Scientist: The target is a bacterial DUF5615 domain-containing protein, with this sequence: MKLLLDENLSRRIIPQILDAYPDSSQIALLGMDSANDRQVWAYAQQNGYMLVTQDSDFNEMSVLYGHPPKVIWLKCGNQPKQMMRAIPP

The starting minibinder is: MRELRREIQEIVANRKNMSKREALNNIIYLLSEAKKYGFAQRVIKKTERAKKFYAKLLGSKGPDAKRDHQEILIAVAIMMLALMAERQ

Folding the sequences together gives this model.
Amino acid sequence: MKLLLDENLSRRIIPQILDAYPDSSQIALLGMDSANDRQVWAYAQQNGYMLVTQDSDFNEMSVLYGHPPKVIWLKCGNQPKQMMRAIPP
Amino acid sequence: MRELRREIQEIVANRKNMSKREALNNIIYLLSEAKKYGFAQRVIKKTERAKKFYAKLLGSKGPDAKRDHQEILIAVAIMMLALMAERQ
């Protein structure tokens, strides 16, 4: 299993995870910082990466197209009432 | 396991509002949960090393010190979430 971090996640994370997930990388480290979301998706699919992203667009693509690639969506930002179900679920 | 996934996401979402001590306490909690759920030893061992490294950074005062703490938390979260996603 190897992980591909999208461009807005710090590439300083990569050294922290390489022991557990060898061959993991980040979009900028692969020279793909000008690639669009479709190109990144296809690359991850073809090369056996799991995508790690803060962007809902890749999660939406996962819903639409299925896996591979599997997508880990980091839900950044404090979700206010929606996550706490301020309206009872 | 769904509750752990949700807790990991909350920790990541709140990382910028955590004190340095709170961030370390969250890493300790995540390590305990990884052991409880039998996560792969590679992830547990790396998380233990991250905990030690982060404890060293608690005294750091440079502009990178806060970013390093957040990056360590994110790294731990990613490793655990990826193992959960592997099970599919």
């Amino acid at each position: 299993m190897k992980l591909l971090l999208d461009e807005n996640l710090s590439r300083r994370i990569i050294p922290q995870i390489l022991d557990a997930y060898p061959d993991s990388s980040q979009i900028a480290l692969l020279g793909m910082d000008s690639a669009n979301d479709r190109q990144v998706w296809a690359y991850a699919q073809q090369n056996g990466y799991m995508l790690v992203t803060q962007d809902s667009d890749f999660n939406e693509m996962s819903v639409l197209y299925g896996h591979p690639p599997k997508v880990i969506w980091l839900k950044c930002g404090n979700q206010p009432k929606q996550m706490m179900r301020a309206i009872p679920p | 396991m769904r509750e752990l996934r949700r807790e990991i996401q909350e920790i990541v979402a709140n990382r910028k509002n955590m004190s340095k001590r709170e961030a370390l306490n969250n890493i300790i909690y995540l390590l305990s949960e990884a052991k409880k759920y039998g996560f792969a030893q590679r992830v547990i061992k790396k998380t233990e090393r991250a905990k030690k490294f982060y404890a060293k950074l608690l005294g750091s005062k440079g502009p990178d010190a806060k970013r390093d703490h957040q990056e360590i938390l994110i790294a731990v979260a990613i490793m655990m979430l990826a193992l959960m996603a592997e099970r599919q």

Colleague: All the structures and changes in binding here are predictions, not measurements.

Scientist: What does I74Q do? The binder's Ile74, in helix 4, rests against the target's Ile13.

Colleague: The mutant ranks about level with the starting design, which remains the baseline. Gln74 still meets Ile13, so its carbon stem may be enough to maintain that contact.

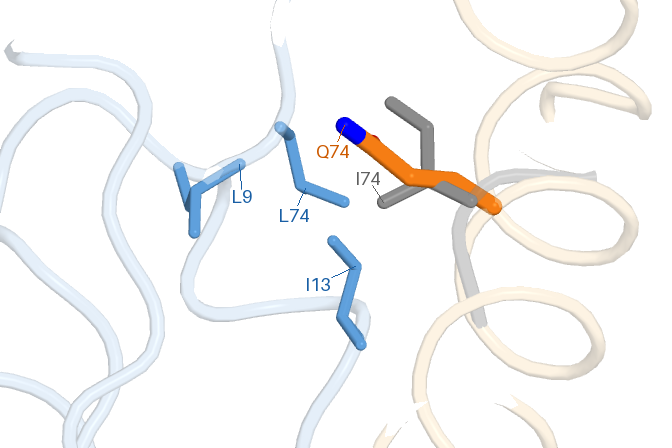
I74Q beside the target's Leu9, Ile13 and Leu74, with the old side chain gray, the new one orange and target residues blue. Throughout, dashed lines are the polar contacts of just the one model drawn; the discussion ignores those that don't recur across predictions.

Scientist: And A50L? Ala50, in the binder's helix 3, makes no consistent contact with the target.

Colleague: It comes out ahead in the prediction and becomes the baseline. Leu50 lies against the target's Gln16, probably spanning a gap that alanine is too short to cross.

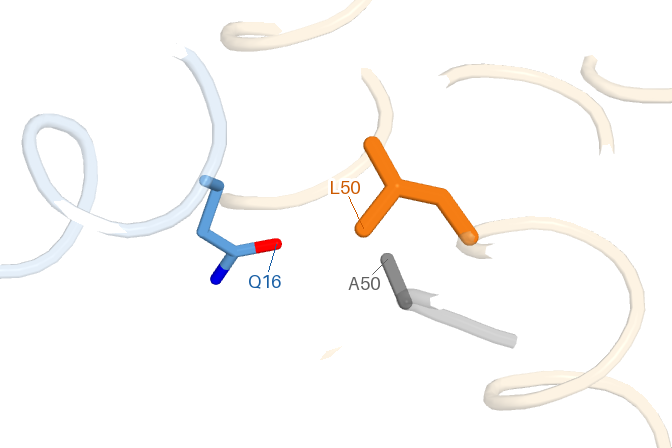
A50L beside the target's Gln16.

Scientist: Arg42, in the same helix, touches the target's Ala20 and hydrogen-bonds to its backbone. What about R42M?

Colleague: That ranks lower, so arginine stays. Met42 touches the target's Asp19 and Ala20 without the hydrogen bond, and packing elsewhere against the target's Lys75 and Tyr21 is lost. Removing a positive charge near the acidic Asp19 may be part of the cost.

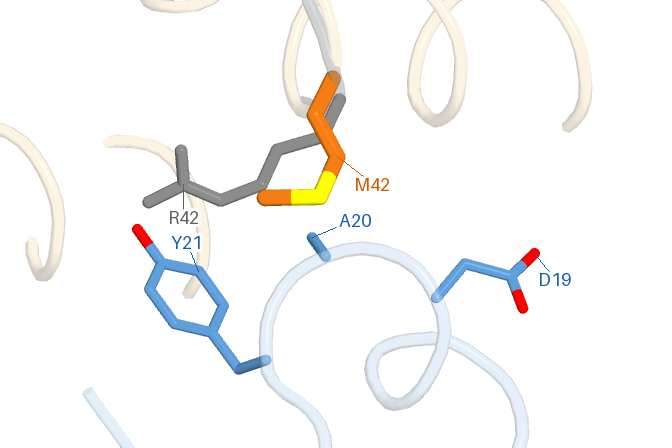
R42M with the target's Asp19, Ala20 and Tyr21.

Scientist: Take V43I, K46A and K52A together, all in helix 3. Val43 touches the target's Tyr21, Lys46 lies against the target's Gln16 and forms a salt bridge with its Asp19, and Lys52 has no regular partner.

Colleague: The ranking hardly moves, and the baseline stands. Ile43 keeps the Tyr21 contact, while Ala46 only grazes the target's Ala20. The lost salt bridge seems dispensable, perhaps because the binder's Arg49 also pairs with Asp19.

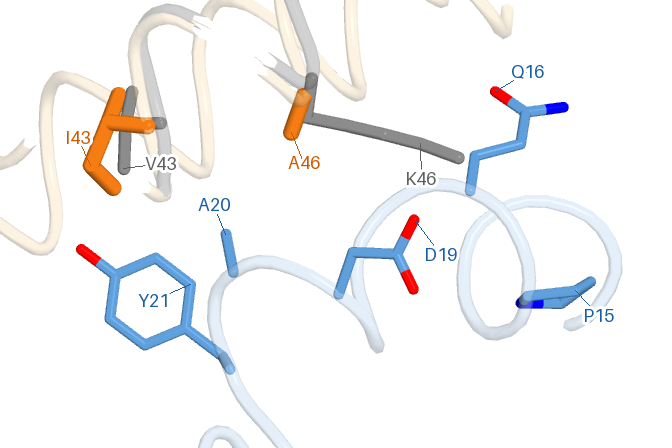
K46A and V43I near the target's Gln16, Asp19, Ala20 and Tyr21.

Scientist: How about N14F, V43W and R49D? In the binder, Asn14 of helix 1 has no stable contact, while Val43 and Arg49 meet the target's Tyr21 and Asp19, respectively.

Colleague: This mutant falls far behind and is dropped. Phe14 reaches the target's Gln82, but Trp43 leaves Tyr21 and only brushes the neighbouring Ala20. Asp49 turns a salt bridge with Asp19 into a meeting of negative charges. That repulsion plausibly hurts, though the three effects cannot be separated.

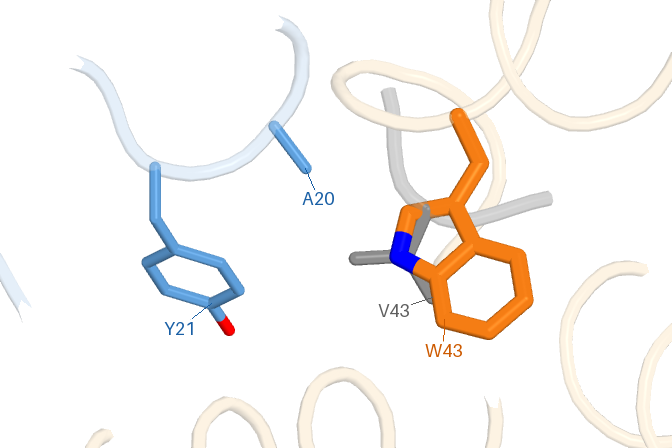
V43W beside the target's Ala20 and Tyr21.

Scientist: What happens with N25L, I74L and A82L? Asn25, in the binder's helix 2, has no lasting contact. In helix 4, Ile74 touches the target's Ile13, and Ala82 the target's Leu3 and Tyr21.

Colleague: It ranks far lower and is not kept. The prediction cannot place this binder reliably on the target, so there are no new contacts to explain the result.

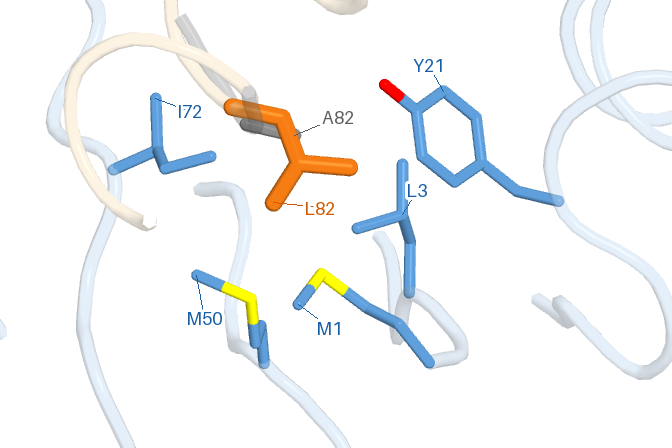
A82L among the target's Met1, Leu3, Tyr21, Met50 and Ile72.

Scientist: Consider K46A, R49K and L83Y. The binder's Lys46 and Arg49 both pair with the target's Asp19. Leu83, in helix 4, leans on the target's Tyr21 and makes a backbone hydrogen bond with it.

Colleague: The mutant ranks higher, and all three replacements join the baseline. Lys49 keeps the salt bridge, Tyr83 keeps the backbone bond, and Ala46 only skims the target. One positive partner appears sufficient for Asp19, but these contacts do not explain the gain or single out a replacement.

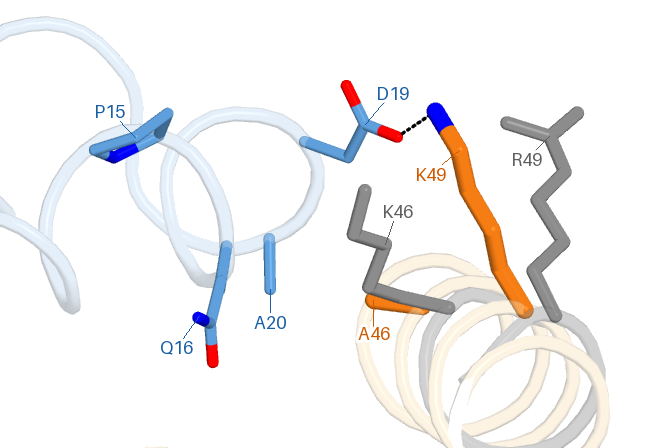
K46A and R49K near the target's Pro15, Gln16, Asp19 and Ala20.

Scientist: And F53K? Phe53, in the binder's helix 3, has no settled contact with the target.

Colleague: It is roughly a tie, so phenylalanine stays. Lys53 just reaches the target's Gln16, and a few contacts elsewhere drop away. The position seems peripheral enough to accept either side chain.

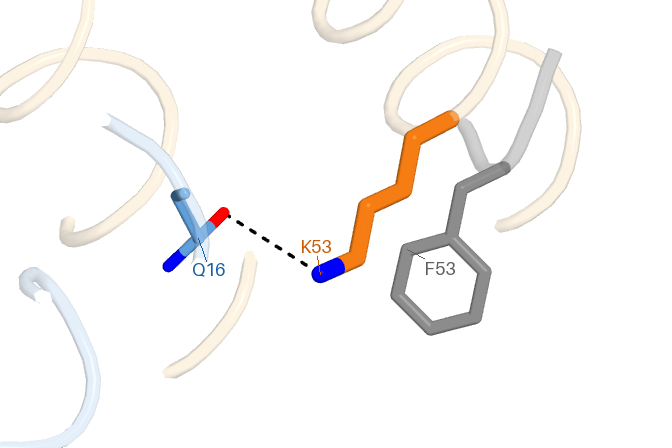
F53K near the target's Gln16.

Scientist: What about L50Y, I72S and A82K? The binder's Leu50 rests on the target's Gln16, which the binder's Ile72, in helix 4, only grazes. Ala82 sits against the target's Leu3 and Tyr21.

Colleague: That combination comes out behind and is set aside. Tyr50 still touches Gln16, and Ser72 hydrogen-bonds to it. Lys82 bonds to the backbone of the target's Met1 and pushes among its Leu3, Tyr21, Met50 and Ile72. A long, charged side chain probably suits that hydrophobic patch poorly, although its effect is not isolated here.

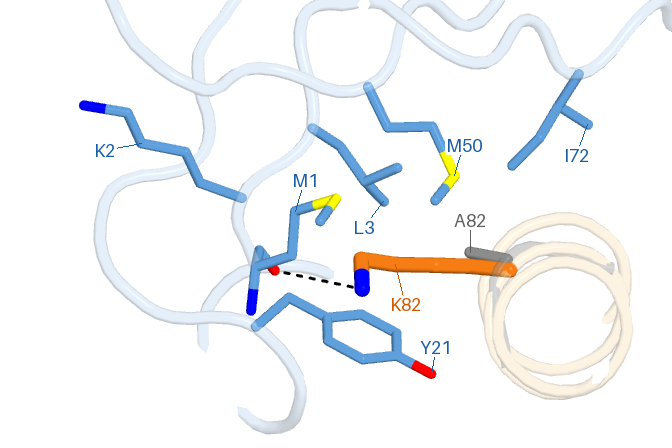
A82K among the target's Met1, Lys2, Leu3, Tyr21, Met50 and Ile72.

Scientist: How does L50T fare, replacing the binder's leucine that lies against the target's Gln16?

Colleague: It ranks about the same, and Leu50 is retained. Thr50 hydrogen-bonds to Gln16, while the binder's Phe53 and Ile72 settle against that residue too. Glutamine has both a carbon stem and a polar amide, so either kind of contact may serve.

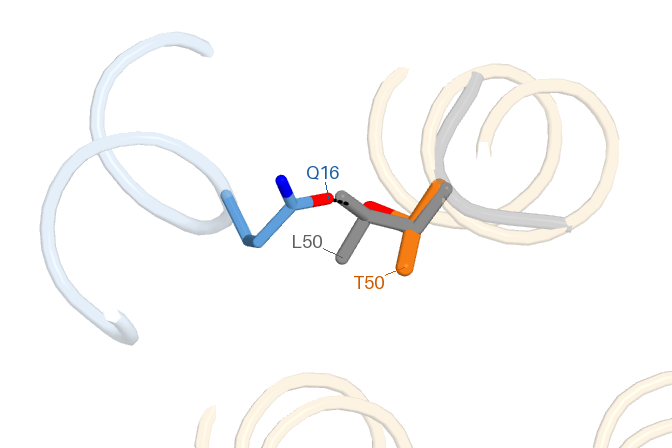
L50T beside the target's Gln16, with the old binder laid onto the new pose.

Scientist: What does A82L do alone, where the binder's alanine meets the target's Leu3 and Tyr21?

Colleague: It comes out far behind in the prediction, so alanine stays. Leu82 keeps both partners and adds the target's Met1, Met50 and Ile72, but the binder's Ala85 loses its contact with Met50. The extra bulk probably props helix 4 out of position, and may also have hurt the earlier mutant containing A82L. Touching more residues need not mean fitting better.

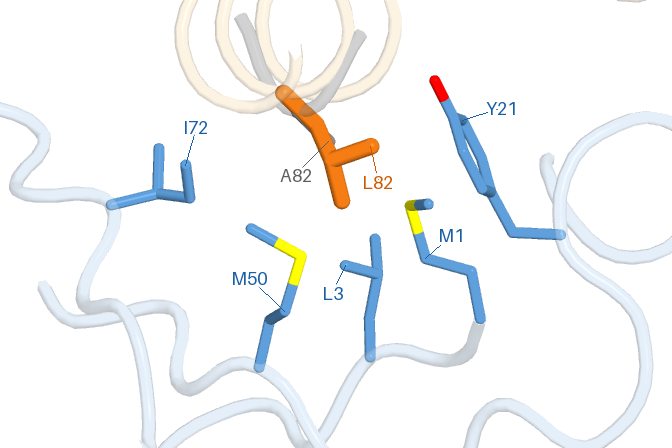
A82L with the target's Met1, Leu3, Tyr21, Met50 and Ile72.

Scientist: Gln88, in the loop at the binder's tail, makes a backbone hydrogen bond with the target's Lys70. What about Q88S?

Colleague: Neither design pulls ahead, and the baseline is unchanged. Ser88 makes only glancing contact with Lys70, suggesting that the bond contributes little, as is common at a flexible chain end.

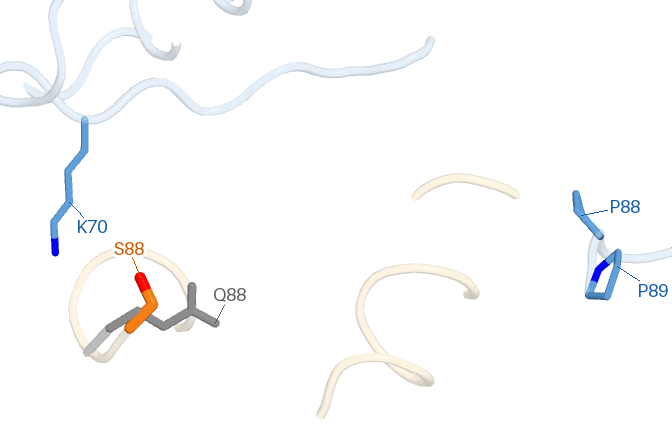
Q88S near the target's Lys70, Pro88 and Pro89.

Scientist: And I72G? The binder's Ile72 only brushes the target's Gln16.

Colleague: This mutant ranks higher and takes over as the baseline. Gly72 still hardly meets Gln16, but the binder's Tyr54 now hydrogen-bonds to that residue, while the binder's Glu71 stops packing against the target's Arg12. Glycine usually destabilizes a helix, but here removing the side chain may give Tyr54 room to approach.

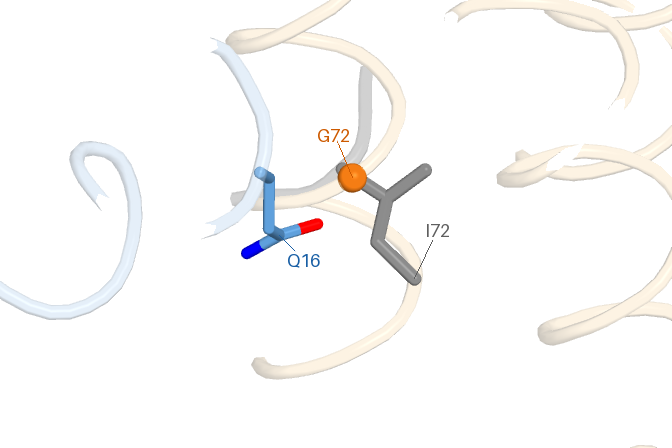
I72G near the target's Gln16.

Scientist: Take R15N, A75Y and Q88Y. Arg15, in the binder's helix 1, skims the target's Gln54 and Cys76. Ala75, in helix 4, sits against the target's Gln16, and Gln88 now just grazes the target's Lys70.

Colleague: Together they rank far lower, and none is kept. Asn15 has no stable contact, and Tyr88 stays marginal. Tyr75 presses on the target's Ile13 and Gln16, and the binder's Tyr54 loses its hydrogen bond. Crowding by the ring at 75 is a reasonable guess, but the other replacements could contribute.

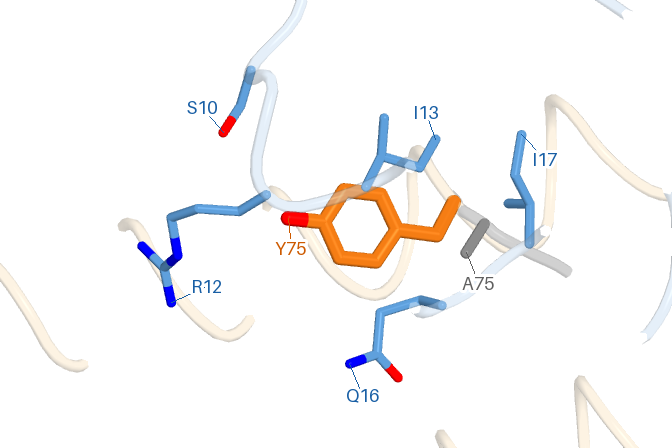
A75Y among the target's Ser10, Arg12, Ile13, Gln16 and Ile17.

Scientist: What about A82I, at the binder's alanine facing the target's Leu3 and Tyr21?

Colleague: The prediction puts it far behind, leaving the baseline as it is. Ile82 also reaches the target's Met50 and Ile72, while the binder's Glu86 loses a hydrogen bond to Tyr21. Isoleucine and leucine both match the patch's hydrophobic character, so size is the likely problem.

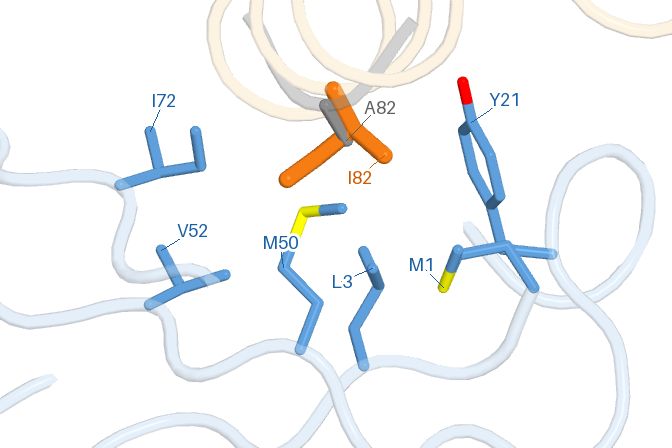
A82I among the target's Leu3, Tyr21, Met50, Val52 and Ile72.

Scientist: How does R15K compare? The binder's Arg15 lightly touches the target's Gln54 and Cys76.

Colleague: It comes out about even, so arginine remains. Lys15 keeps the charge but finds no regular partner, which suggests those light contacts matter little.

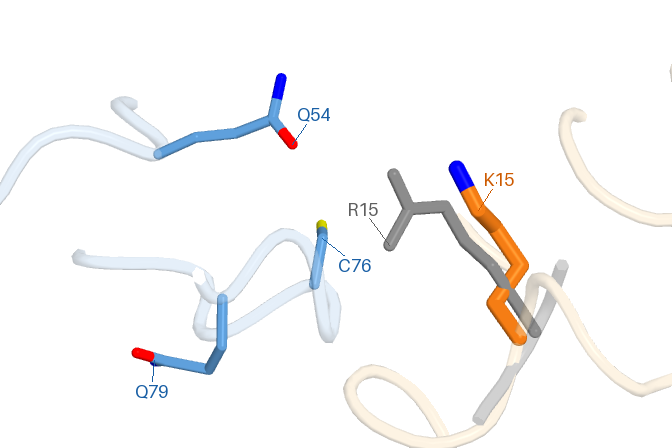
R15K near the target's Gln54, Cys76 and Gln79.

Scientist: And R42K, K52A and A85M? The binder's Arg42 bonds to the backbone of the target's Ala20, and Lys52 has no consistent contact. Ala85, in helix 4, makes a backbone hydrogen bond with the target's Lys70.

Colleague: The rank is essentially unchanged, and the baseline holds. Lys42 lies against the target's Ala20 and Tyr21 without arginine's bond. Met85 keeps the backbone bond and adds packing against the target's Met50 and Lys70. Compared with R42M, this hints that charge matters more at 42 than the bond, though offsetting effects are possible.

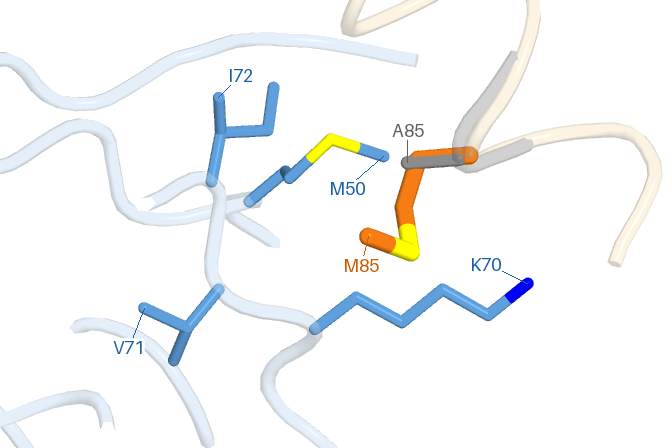
A85M beside the target's Met50, Lys70, Val71 and Ile72.

Scientist: What does M79W do? Met79, in the binder's helix 4, nestles against the target's Ile17, Ala20 and Tyr21, with a backbone hydrogen bond to Tyr21.

Colleague: It ranks lower, so methionine stays. Trp79 keeps those neighbours and adds the target's Gln16, but loses the bond. The binder's Ile74 and Ile78 also come off the target's Ile13, and its Ala75 off Gln16. The rigid ring probably shifts a helix that flexible methionine lets lie close.

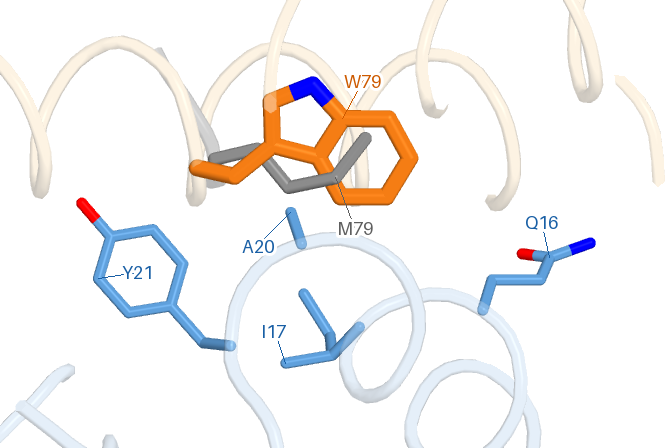
M79W with the target's Gln16, Ile17, Ala20 and Tyr21.

Scientist: Which design ranks highest overall?

Colleague: The one carrying K46A, R49K, A50L, I72G and L83Y. It comes out far ahead of the starting design, with a confidently predicted interface. Its sequence is: MRELRREIQEIVANRKNMSKREALNNIIYLLSEAKKYGFAQRVIKATEKLKKFYAKLLGSKGPDAKRDHQEGLIAVAIMMLAYMAERQ

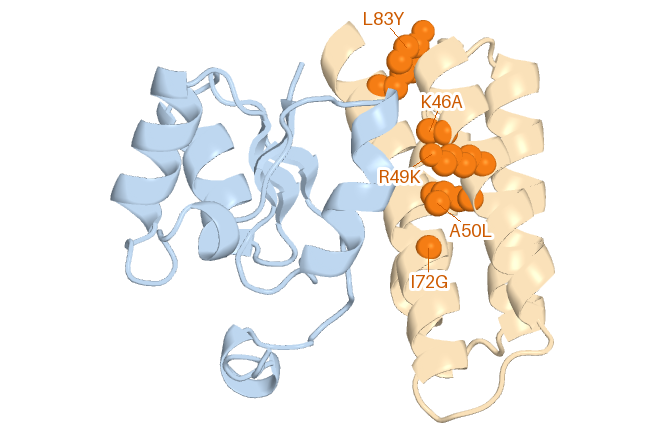
The whole final complex, with the target pale blue, the binder pale orange and side chains that differ from the start as orange spheres.

Scientist: So what does this target want from a binder?

Colleague: The predictions favor a close-fitting hydrophobic face on helix 4. The binder's Ile74, Ile78, Met79, Leu81 and Ala82 cover a patch that includes the target's Leu3, Ile13, Ile17, Tyr21, Val52 and Ile72. Polar contacts surround it: the binder's Gln9 bonds to the backbone of the target's Trp73 and Lys75, and the binder's Glu71 engages the target's Ser10 and Arg12. Binder positions 9, 71, 78 and 81 are never varied, so their roles rest on the modelled structure alone.

On helix 3, the predictions favor a positive side chain at 42 and another at 49, which pairs with the target's Asp19. The target's Gln16 is served by leucine or threonine at binder position 50, and by a hydrogen bond from Tyr54 that appears with glycine at 72. Binder positions 15, 53, 74 and 88 tolerate the single replacements tried.

Above all, the predictions favor keeping alanine at binder position 82 and avoiding bulk there. They also disfavor tryptophan at 79 and methionine at 42. A negative charge at 49 and large rings at 43 or 75 look risky too, though that evidence comes only from combined replacements.